Designing an antibody Fv against UPF0235 protein EUV02_08875

The target is UPF0235 protein EUV02_08875 from Alphaproteobacteria, possibly a single domain of it. The binding site lies mainly on its strands, with a neighboring helix and loops at the edges. All structures and binding outcomes here come from computation, and none has been measured.

Target sequence: MTAWSMHAGSIRLAVRVSPRGGRNAVEGLREDAAGTQHLVVRVSAAPVDGEANEAVESTVAKWLGIKPRMVEIISGETARVKLLRIDGDPVALSRKLQSLTATEVAA

Starting design: VH: QVQLQQSGTELMRPGASVKISCKAFGYTSRDYFMNWMKQRPGQGLDWIGYIDPKSAATTNNRKFKGKATLTVDRSSSTAYMELSSLTSEDSAVYYCARSRRRTGLFEYWGQGTLVTVSA VL: DIVLTQSPTYLAVSLGQRATISCRASESLSEFGVNFLHWYQQKPGQPPKLLIYRASNLESGIPARFSGSGSRTDFTLTINPVETDDVATYYCQQYFEEPWTFGSGTKLEIK

In silico complex, binder last:
């Protein structure tokens, strides 16, 4: 099961927030015990407050090369596993995600 | 506090058009869409669509394509819905409700606007 | 369009007892562990009031006697114990895909 799904005018992306310090970054795909993939995003803020949520949204937006307003947490605001809605052409976004995560997984 | 105030009751004749308003208070509209719902007497709710006040971009339920037109006046923080070519099927209470963009969660609703269409 | 069918249409419950309201979706409303379903209460002459978001999360200011559960196509709103203030119509609403749709409604009465 991939970390994202296509919807009309958007995609949904499952994210796991890493609580480690350091620079905000997308770390790549990880698979949980149920076989569900998540995109791991490291943020320097605590993963369960509003500052961390904004950091997750902006980090994913920067990684995709889109405006931060196009990325929104729709579930898991106070949890380490979050679901994002990403507005845009779902086919184009999915191709971008495949390209970006294929490089990250291979490395 | 967040408040949505709708315009008053409209008594209309078939074939006319009506424009109802929803004025927003207590928040900035930057991250919020304005949604509209229809509720016929004693019945459930139909989602009509939403408008992004920043861009004026709209998305309508196809059930209301050609019936409902959504607009905003950003300077007055007021959203509008115009219903055209009114019939008795349009007699309902209409609600505005905000959502954080496309999250589909309606925490705050207007008080409702009754539109009655009679011959 | 996703159809939400509520049962029962009318529910009469004794004061202090448990009320159980069902919402069944024509398609799964679950993805990535998220349930794309909300519950609302509506009293006559008033707009709907949010009770439960994402199937099981209690909205701020709503009494703990309201709870929600379920996943995929089957969801339940529970009121325990039922109080006189709970006489209302209850709606489920999905936001899994546009157009967003509401359930047919359940009218709760005290018997």
């Amino acid at each position: 099961m991939t970390a994202w799904s296509m919807h009309a005018g958007s995609i949904r992306l499952a994210v796991r927030v890493s609580p480690r310090g350091g620079r905000n970054a997308v770390e790549g795909l990880r698979e949980d015990a149920a076989g569900t993939q998540h995109l791991v995003v490291r943020v320097s803020a605590a993963p369960v407050d509003g500052e961390a949520n904004e950091a997750v949204e902006s980090t994913v937006a920067k990684w995709l090369g889109i405006k931060p307003r196009m990325v929104e947490i729709i579930s898991g605001e106070t949890a380490r596993v979050k679901l994002l809605r990403i507005d845009g052409d779902p086919v184009a976004l999915s191709r971008k995600l495949q390209s970006l995560t294929a490089t990250e997984v291979a490395a | 506090q967040v408040q949505l105030q709708q315009s008053g009751t409209e008594l209309m004749r078939p074939g006319a058009s009506v424009k109802i308003s929803c004025k927003a208070f207590g928040y900035t509209s930057r991250d919020y869409f304005m949604n509209w719902m229809k509720q016929r007497p004693g019945q459930g709710l139909d989602w009509i669509g939403y408008i992004d006040p920043k861009s004026a971009a709209t998305t309508n339920n196809r059930k209301f394509k050609g019936k409902a037109t959504l607009t905003v006046d950003r300077s007055s923080s007021t959203a509008y819905m115009e219903l055209s070519s009114l019939t008795s099927e349009d007699s309902a209470v209409y609600y505005c409700a905000r959502s954080r963009r496309r999250t589909g969660l309606f925490e705050y609703w207007g008080q409702g606007t009754l539109v009655t269409v009679s011959a | 369009d996703i159809v939400l069918t509520q049962s029962p249409t009318y529910l009469a419950v004794s004061l202090g007892q448990r009320a159980t309201i069902s919402c069944r979706a024509s398609e799964s409303l679950s993805e990535f562990g998220v349930n794309f379903l909300h519950w609302y209460q509506q009293k006559p002459g008033q707009p709907p009031k949010l009770l439960i978001y994402r199937a099981s999360n209690l909205e701020s200011g709503i009494p703990a006697r309201f709870s929600g559960s379920g996943s995929r196509t089957d969801f339940t709103l529970t009121i325990n114990p039922v109080e006189t203030d709970d006489v209302a119509t209850y709606y489920c609403q999905q936001y899994f895909e546009e157009p967003w749709t509401f359930g047919s409604g359940t009218k709760l009465e005290i018997k």

Binder residues are marked VH or VL, and unmarked residues belong to the target. Numbering is sequential along each chain. At the outset, the VL loops lie over target residues including His7, Arg12 and Leu83, while the VH loops meet Arg69, Glu72 and Arg85. Each variant is built on the current lead, initially the starting design, and compared with it.

1. VH Asp31, in CDR-H1, makes no lasting contact with the target. What does reversing its charge with Asp31Lys do? Prediction: Computed binding is essentially unchanged, and the starting design remains the lead. The lysine only grazes target Glu54, and a salt bridge appearing between VL Glu98 and target Arg85 brings no evident benefit.

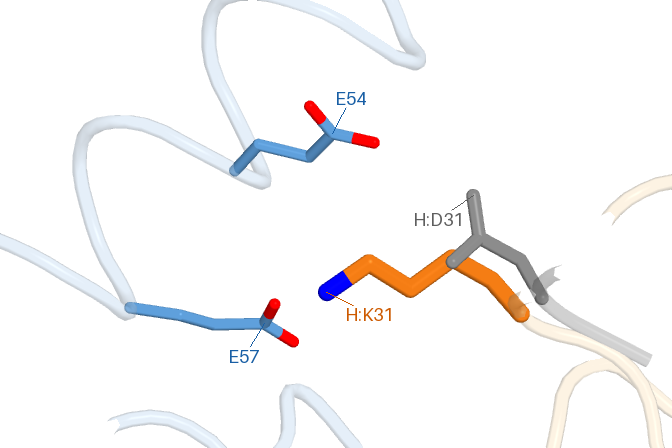
VH Asp31Lys near target Glu54 and Glu57, with the old binder laid onto the new pose; in close-ups, old side chains are gray, new ones orange and target residues blue. Only one of the repeated predictions is pictured each time, with dashes for its possible hydrogen bonds; the description keeps to bonds found in a majority of the models.

2. In CDR-H3, VH Arg101 rests against target Glu72, and VH Thr103 brushes Glu72 and Ile74. How do Arg101Gly and Thr103Arg fare together? Prediction: The pair is computed to be favorable and is carried forward. VH Gly101 hardly reaches Glu72, but VH Arg103 forms salt bridges with Glu72 and Glu77, hydrogen-bonds to the Ile73 backbone and lies along Ile74. A long, positive side chain plausibly suits this acidic patch, although neither mutation is tested alone.

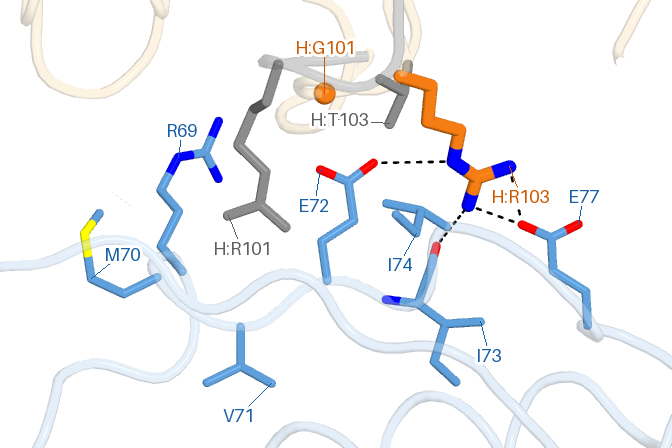
VH Thr103Arg and Arg101Gly beside target Glu72, Ile73, Ile74 and Glu77.

3. VL Glu31 hydrogen-bonds to target Ser5 and His7 and pairs with Arg12. VL Phe36 covers Arg12, Ile74 and Leu83, while VL Phe96 touches His7 and bonds to Arg12 through the backbone. What follows from Glu31Ala, Phe36Val and Phe96Lys? Prediction: The variant is far less likely to bind, by the model, which cannot place it reliably on the target. Removing an acid and both rings probably strips away polar and nonpolar support at once.

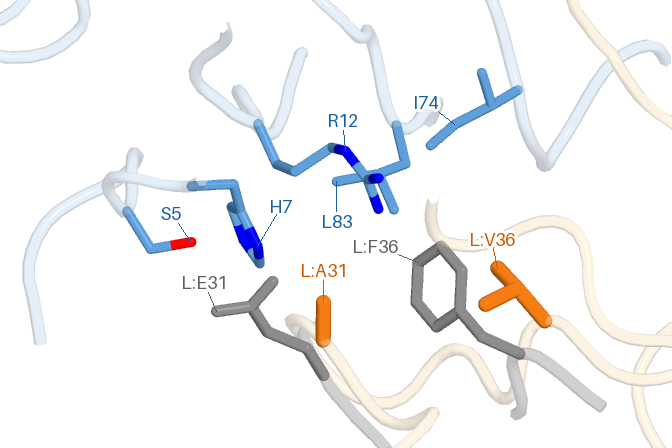
VL Glu31Ala and Phe36Val with target Ser5, His7, Arg12, Ile74 and Leu83.

4. VH Gly101 sits just within reach of target Glu72. What is the effect of Gly101Lys? Prediction: The model finds little difference, so glycine stays. The lysine leans on Glu72 without forming a salt bridge, and VL Glu97 loses its contact with target His7. Positive charge at this position seems to add little.

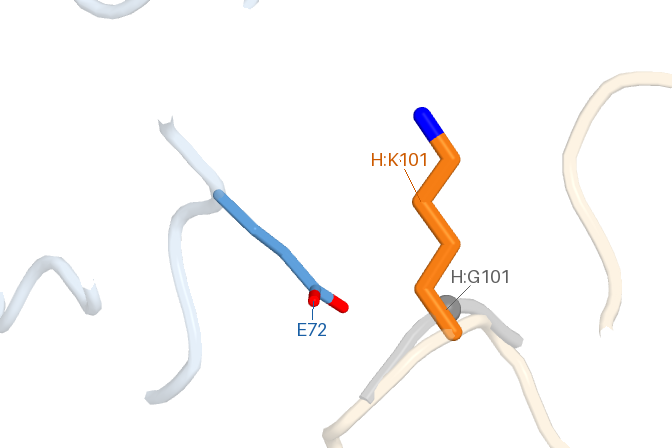
VH Gly101Lys next to target Glu72.

5. VH Arg102 makes backbone hydrogen bonds with target Arg69 and Glu72 and a salt bridge with Asp87, while pressing against the like-charged Arg85. VL Glu31 bonds to Ser5, His7 and Arg12. How does VH Arg102His with VL Glu31Leu compare? Prediction: The combination is predicted to destabilize the complex. The histidine hydrogen-bonds to Glu72 and Arg85 but gives up Asp87. The leucine touches Ser5 and Arg12 without polar bonds, and VL Phe32 slips off Arg12. Either mutation could be responsible on this evidence.

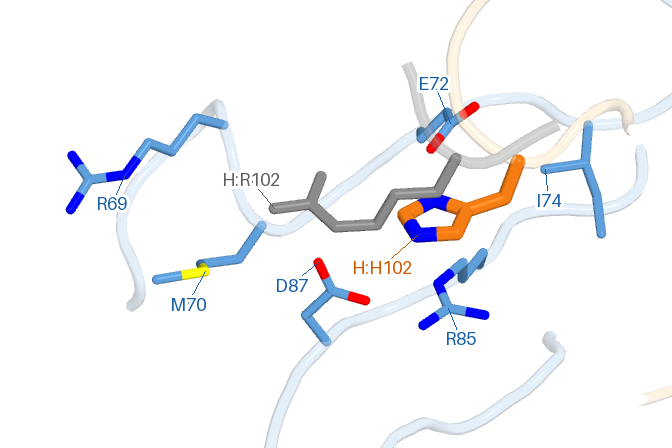
VH Arg102His among target Arg69, Glu72, Arg85 and Asp87.

6. VH Lys54 lies against target Arg69 despite their shared charge. In CDR-L3, VL Glu97 hydrogen-bonds to His7, and VL Glu98 pairs with Arg85. What happens with VH Lys54Ala plus VL Glu97Gly and Glu98Tyr? Prediction: This set is computed to be strongly unfavorable. The alanine scarcely meets Arg69, the glycine leaves His7, and the tyrosine rests on Arg85 without a charge to pair with it. Several losses may add up, and glycine could also loosen the loop.

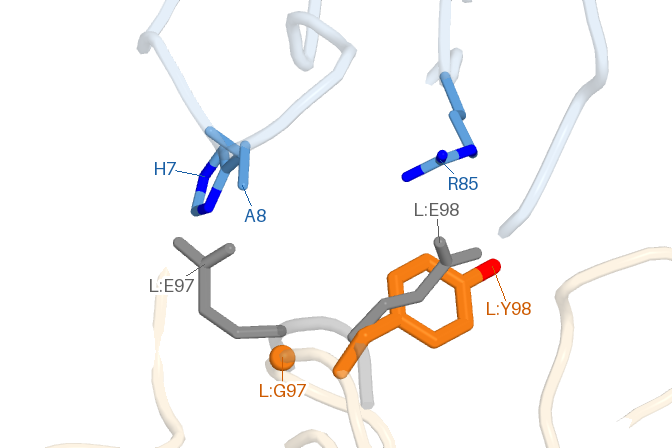
VL Glu97Gly and Glu98Tyr near target His7, Ala8 and Arg85.

7. VH Arg30 has a backbone hydrogen bond to target Arg69, VH Arg103 engages Glu72, Ile73, Ile74 and Glu77, and VL Phe36 covers Arg12, Ile74 and Leu83. What do VH Arg30Gln, VH Arg103Leu and VL Phe36Trp do? Prediction: By the model, binding becomes less likely. The glutamine keeps the backbone bond, but the leucine retains only Ile74. The tryptophan loses Arg12, and nearby VL Val34 leaves target Ser75. The missing salt bridges are a likely cost, though the larger ring may contribute.

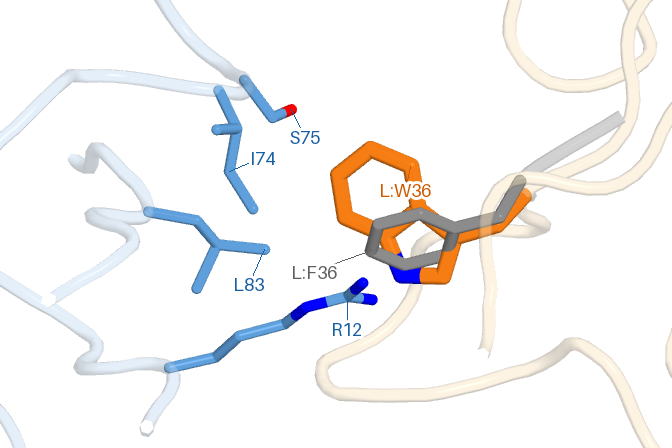
VL Phe36Trp with target Arg12, Ile74, Ser75 and Leu83.

8. VL Phe36 and Phe96 flank target Arg12, the former also touching Ile74 and Leu83 and the latter His7. What results from Phe36Val and Phe96Asp? Prediction: The pair is predicted to destabilize the complex severely, and no dependable binding arrangement emerges. VL Glu31 is intact this time, which suggests that at least one of the rings is important in its own right.

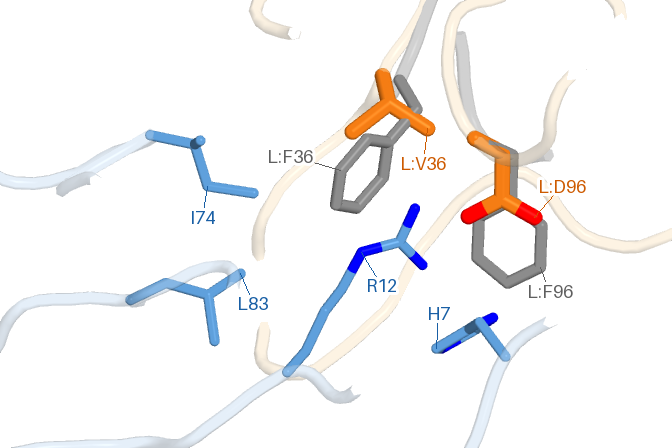
VL Phe36Val and Phe96Asp, laid onto the earlier design's pose, with target His7, Arg12, Ile74 and Leu83.

9. VH Tyr50 skims target Arg85, and the ring of VL Phe96 meets His7. How do VH Tyr50Phe and VL Phe96Gln perform? Prediction: Together they are computed to be unfavorable. VH Phe50 is out of contact. The glutamine keeps the backbone bond to Arg12 and adds side-chain hydrogen bonding there, but both it and VL Glu97 lose His7. That polar gain may be a poor exchange for aromatic packing.

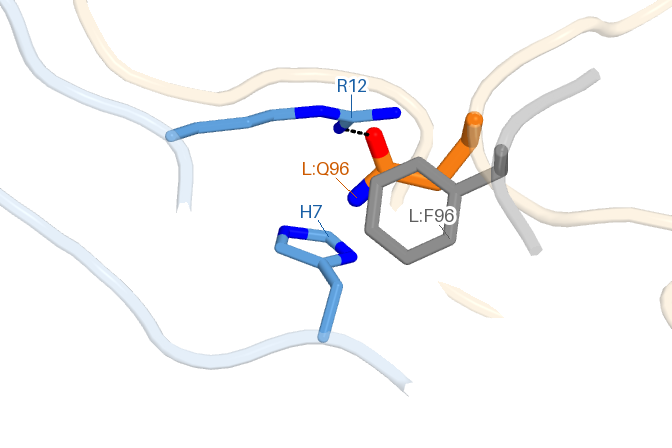
VL Phe96Gln beside target His7 and Arg12.

10. VH Lys54 touches target Arg69, VH Arg102 reaches Arg69, Glu72, Arg85 and Asp87, and VL Glu31 bonds to Ser5, His7 and Arg12. What about VH Lys54Glu and Arg102His with VL Glu31Val? Prediction: This variant is less likely to bind, by the model. VH Glu54 meets Arg69 without a salt bridge, and the histidine hydrogen-bonds to Glu72 and rests on Arg85. The valine makes only glancing contacts, and VL Phe32 again leaves Arg12. As in variant 5, the histidine arrives together with the loss of VL Glu31, so their effects remain entangled.

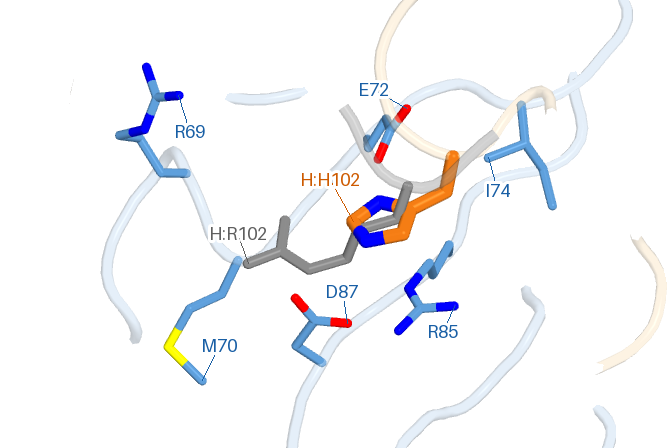
VH Arg102His with target Arg69, Glu72, Ile74, Arg85 and Asp87.

11. VH Arg102 pairs with target Asp87 while crowding Arg85. What does Arg102His do alone? Prediction: It is predicted to stabilize the complex, giving a new lead. The histidine fits against Glu72 and Arg85 and hydrogen-bonds to both. Relief of charge repulsion probably helps outweigh the lost salt bridges to Asp87 and between VL Glu98 and Arg85. This points to the VL Glu31 replacements as a liability in variants 5 and 10.

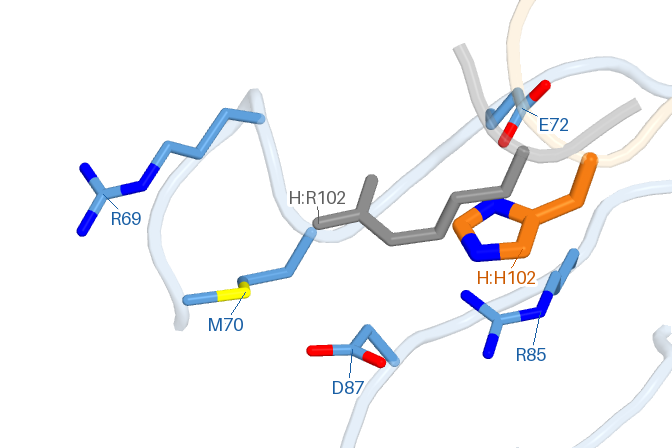
VH Arg102His near target Glu72, Arg85 and Asp87.

12. VH Gly101 grazes target Glu72, VL Arg54 in CDR-L2 now forms a salt bridge with Glu77, and VL Glu97 hydrogen-bonds to His7. What comes of VH Gly101Leu with VL Arg54Tyr and Glu97Thr? Prediction: The model makes binding much less likely. The tyrosine trades Glu77 for contact with Ile74 and its backbone, while the leucine and threonine make only faint contacts. VH His102 loses its side-chain bond to Glu72, and VH Arg103 its bond to Ile73. A disturbed CDR-H3 and the lost charge pair may outweigh new salt bridges from VH Asp31 and Asp52 to Arg69.

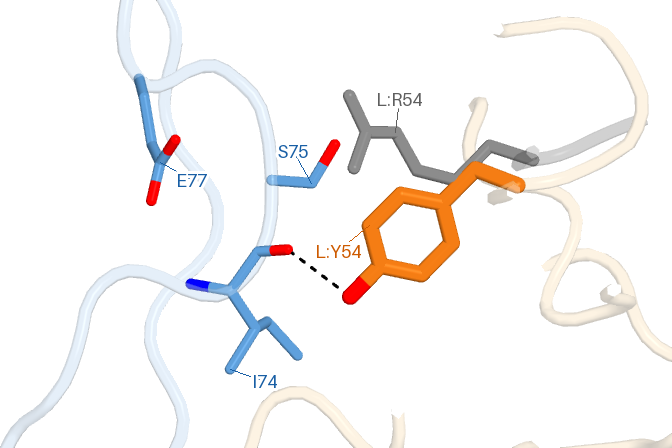
VL Arg54Tyr near target Ile74, Ser75 and Glu77.

13. VH Asp31, Ser55 and Leu105 all lack persistent target contacts in the current lead. What is the result of Asp31Lys, Ser55Thr and Leu105Arg? Prediction: The trio is computed to be favorable and becomes the current lead. VH Arg105 forms a salt bridge with target Glu77. VH Lys31 lies along Arg69 and hydrogen-bonds to its backbone despite their like charges, and VH Thr55 brushes the same residue. Since Asp31Lys was neutral in variant 1, the new salt bridge is an attractive explanation, but it is not tested separately.

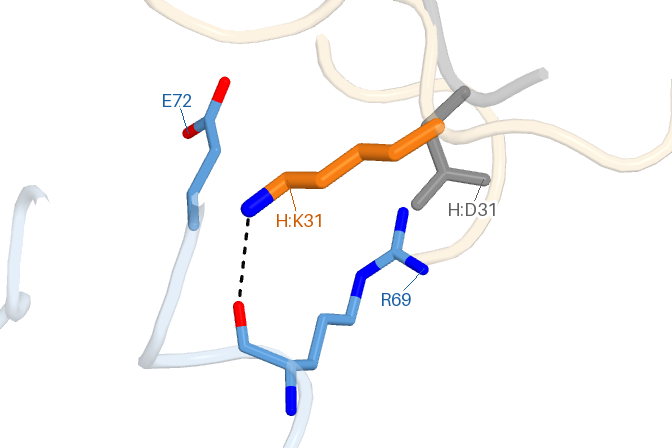
VH Asp31Lys with target Arg69 and Glu72.

14. Neither VH Arg30 nor VH Met34 holds a target contact at this stage. What do Arg30Thr and Met34Ile change? Prediction: The pair is computed to be neutral and is not kept. Both new residues stay clear of the target. VH Lys31 loses its bond to the Arg69 backbone, so that bond may matter little.

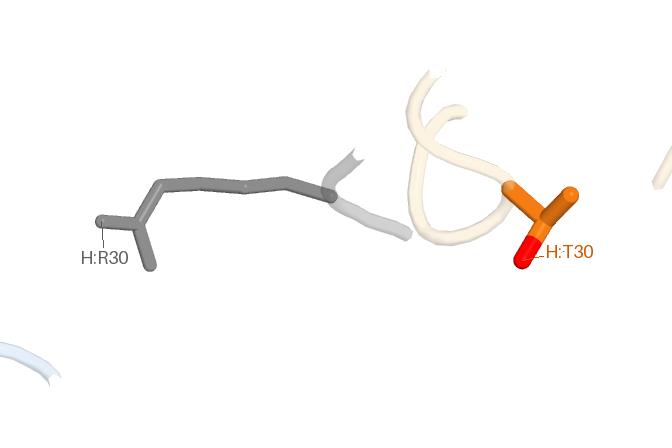
VH Arg30Thr, with the old binder laid onto the new pose and no target residue close enough to draw.

15. VH Arg100 lightly touches target Glu72, while VH Ala57 and VL Ser56 make no regular contact. How do VH Ala57Thr, VH Arg100His and VL Ser56Thr fare? Prediction: Modelled stability stays about level, and the current lead stands. The histidine is as marginal as the arginine, and neither threonine engages the target. VL Glu97 loses its bond to His7 without apparent cost.

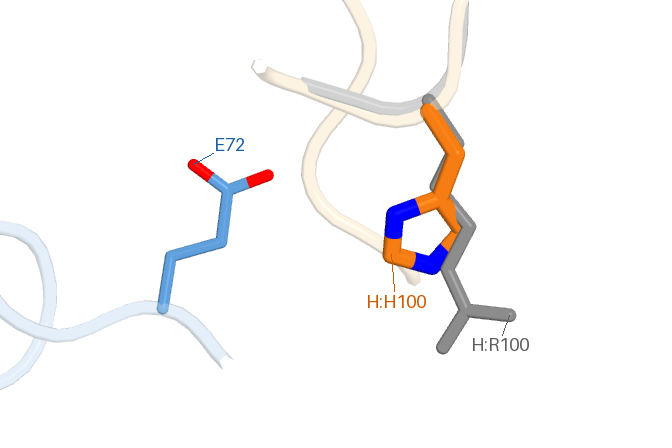
VH Arg100His near target Glu72.

16. VL Glu31 hydrogen-bonds to target Ser5 and His7 and pairs with Arg12. What is the effect of Glu31Thr alone? Prediction: The mutation is predicted to destabilize the complex. Threonine only skims Ser5, Arg12 and Leu83, and VL Glu97 also lets go of His7. Although polar, threonine apparently lacks the reach and charge needed here, consistent with the leucine and valine variants.

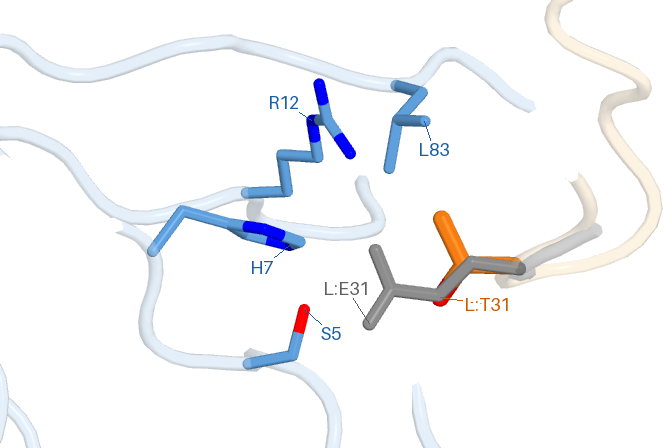
VL Glu31Thr with target Ser5, His7, Arg12 and Leu83.

17. VH Arg100 grazes target Glu72, and VL Ser30 has no stable contact. What follows from VH Arg100His and VL Ser30Thr? Prediction: The variant is about as likely to bind as the current lead, by the model, and is not adopted. The histidine remains peripheral and the threonine stays off the target. The bond from VL Glu97 to His7 again seems dispensable.

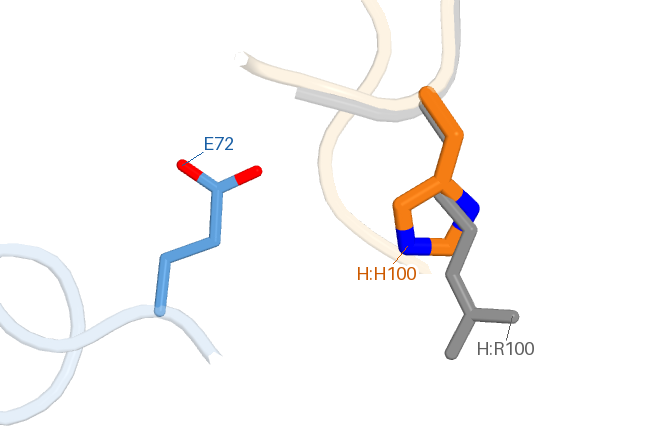
VH Arg100His alongside target Glu72.

The best design overall is variant 13, which carries VH Asp31Lys, Ser55Thr, Arg101Gly, Arg102His, Thr103Arg and Leu105Arg with an unchanged VL. The model is confident in its interface and rates it far more likely to bind than the starting design.

Final design: VH: QVQLQQSGTELMRPGASVKISCKAFGYTSRKYFMNWMKQRPGQGLDWIGYIDPKTAATTNNRKFKGKATLTVDRSSSTAYMELSSLTSEDSAVYYCARSRGHRGRFEYWGQGTLVTVSA VL: DIVLTQSPTYLAVSLGQRATISCRASESLSEFGVNFLHWYQQKPGQPPKLLIYRASNLESGIPARFSGSGSRTDFTLTINPVETDDVATYYCQQYFEEPWTFGSGTKLEIK

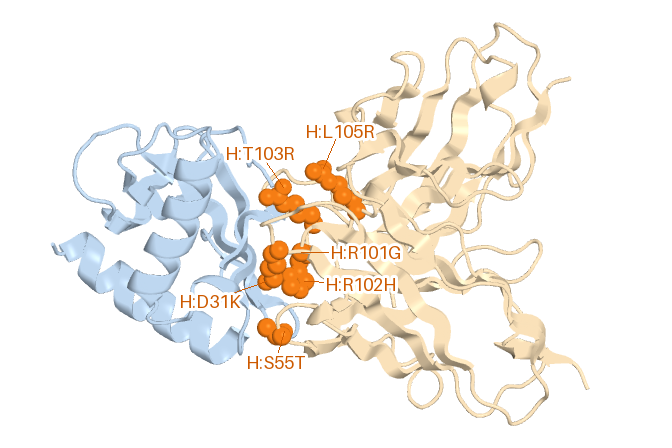
The final complex, with the target pale blue, the binder pale orange and side chains that differ from the start as orange spheres.

Around target Ser5, His7 and Arg12, the predictions favor a long acidic side chain at VL 31. They also favor keeping VL Phe36 against Ile74 and Leu83 and VL Phe96 against His7, although these rings were changed only in combinations. VL Phe32 and Val34 extend that nonpolar surface but were never mutated.

Near target Glu77, the favored designs supply arginines at VH 103, VH 105 and VL 54. Between Glu72 and Arg85, histidine at VH 102 is preferred to arginine. Target Arg69 is met by VH Asp52, Lys31 and Lys54, whose individual worth is unresolved, while VH 30 and 100 appear tolerant of change.

The predictions argue against removing the VL Glu31 charge, shrinking both VL rings, putting arginine at VH 102 beside target Arg85, or combining mutations that strip positive charge from around Glu77.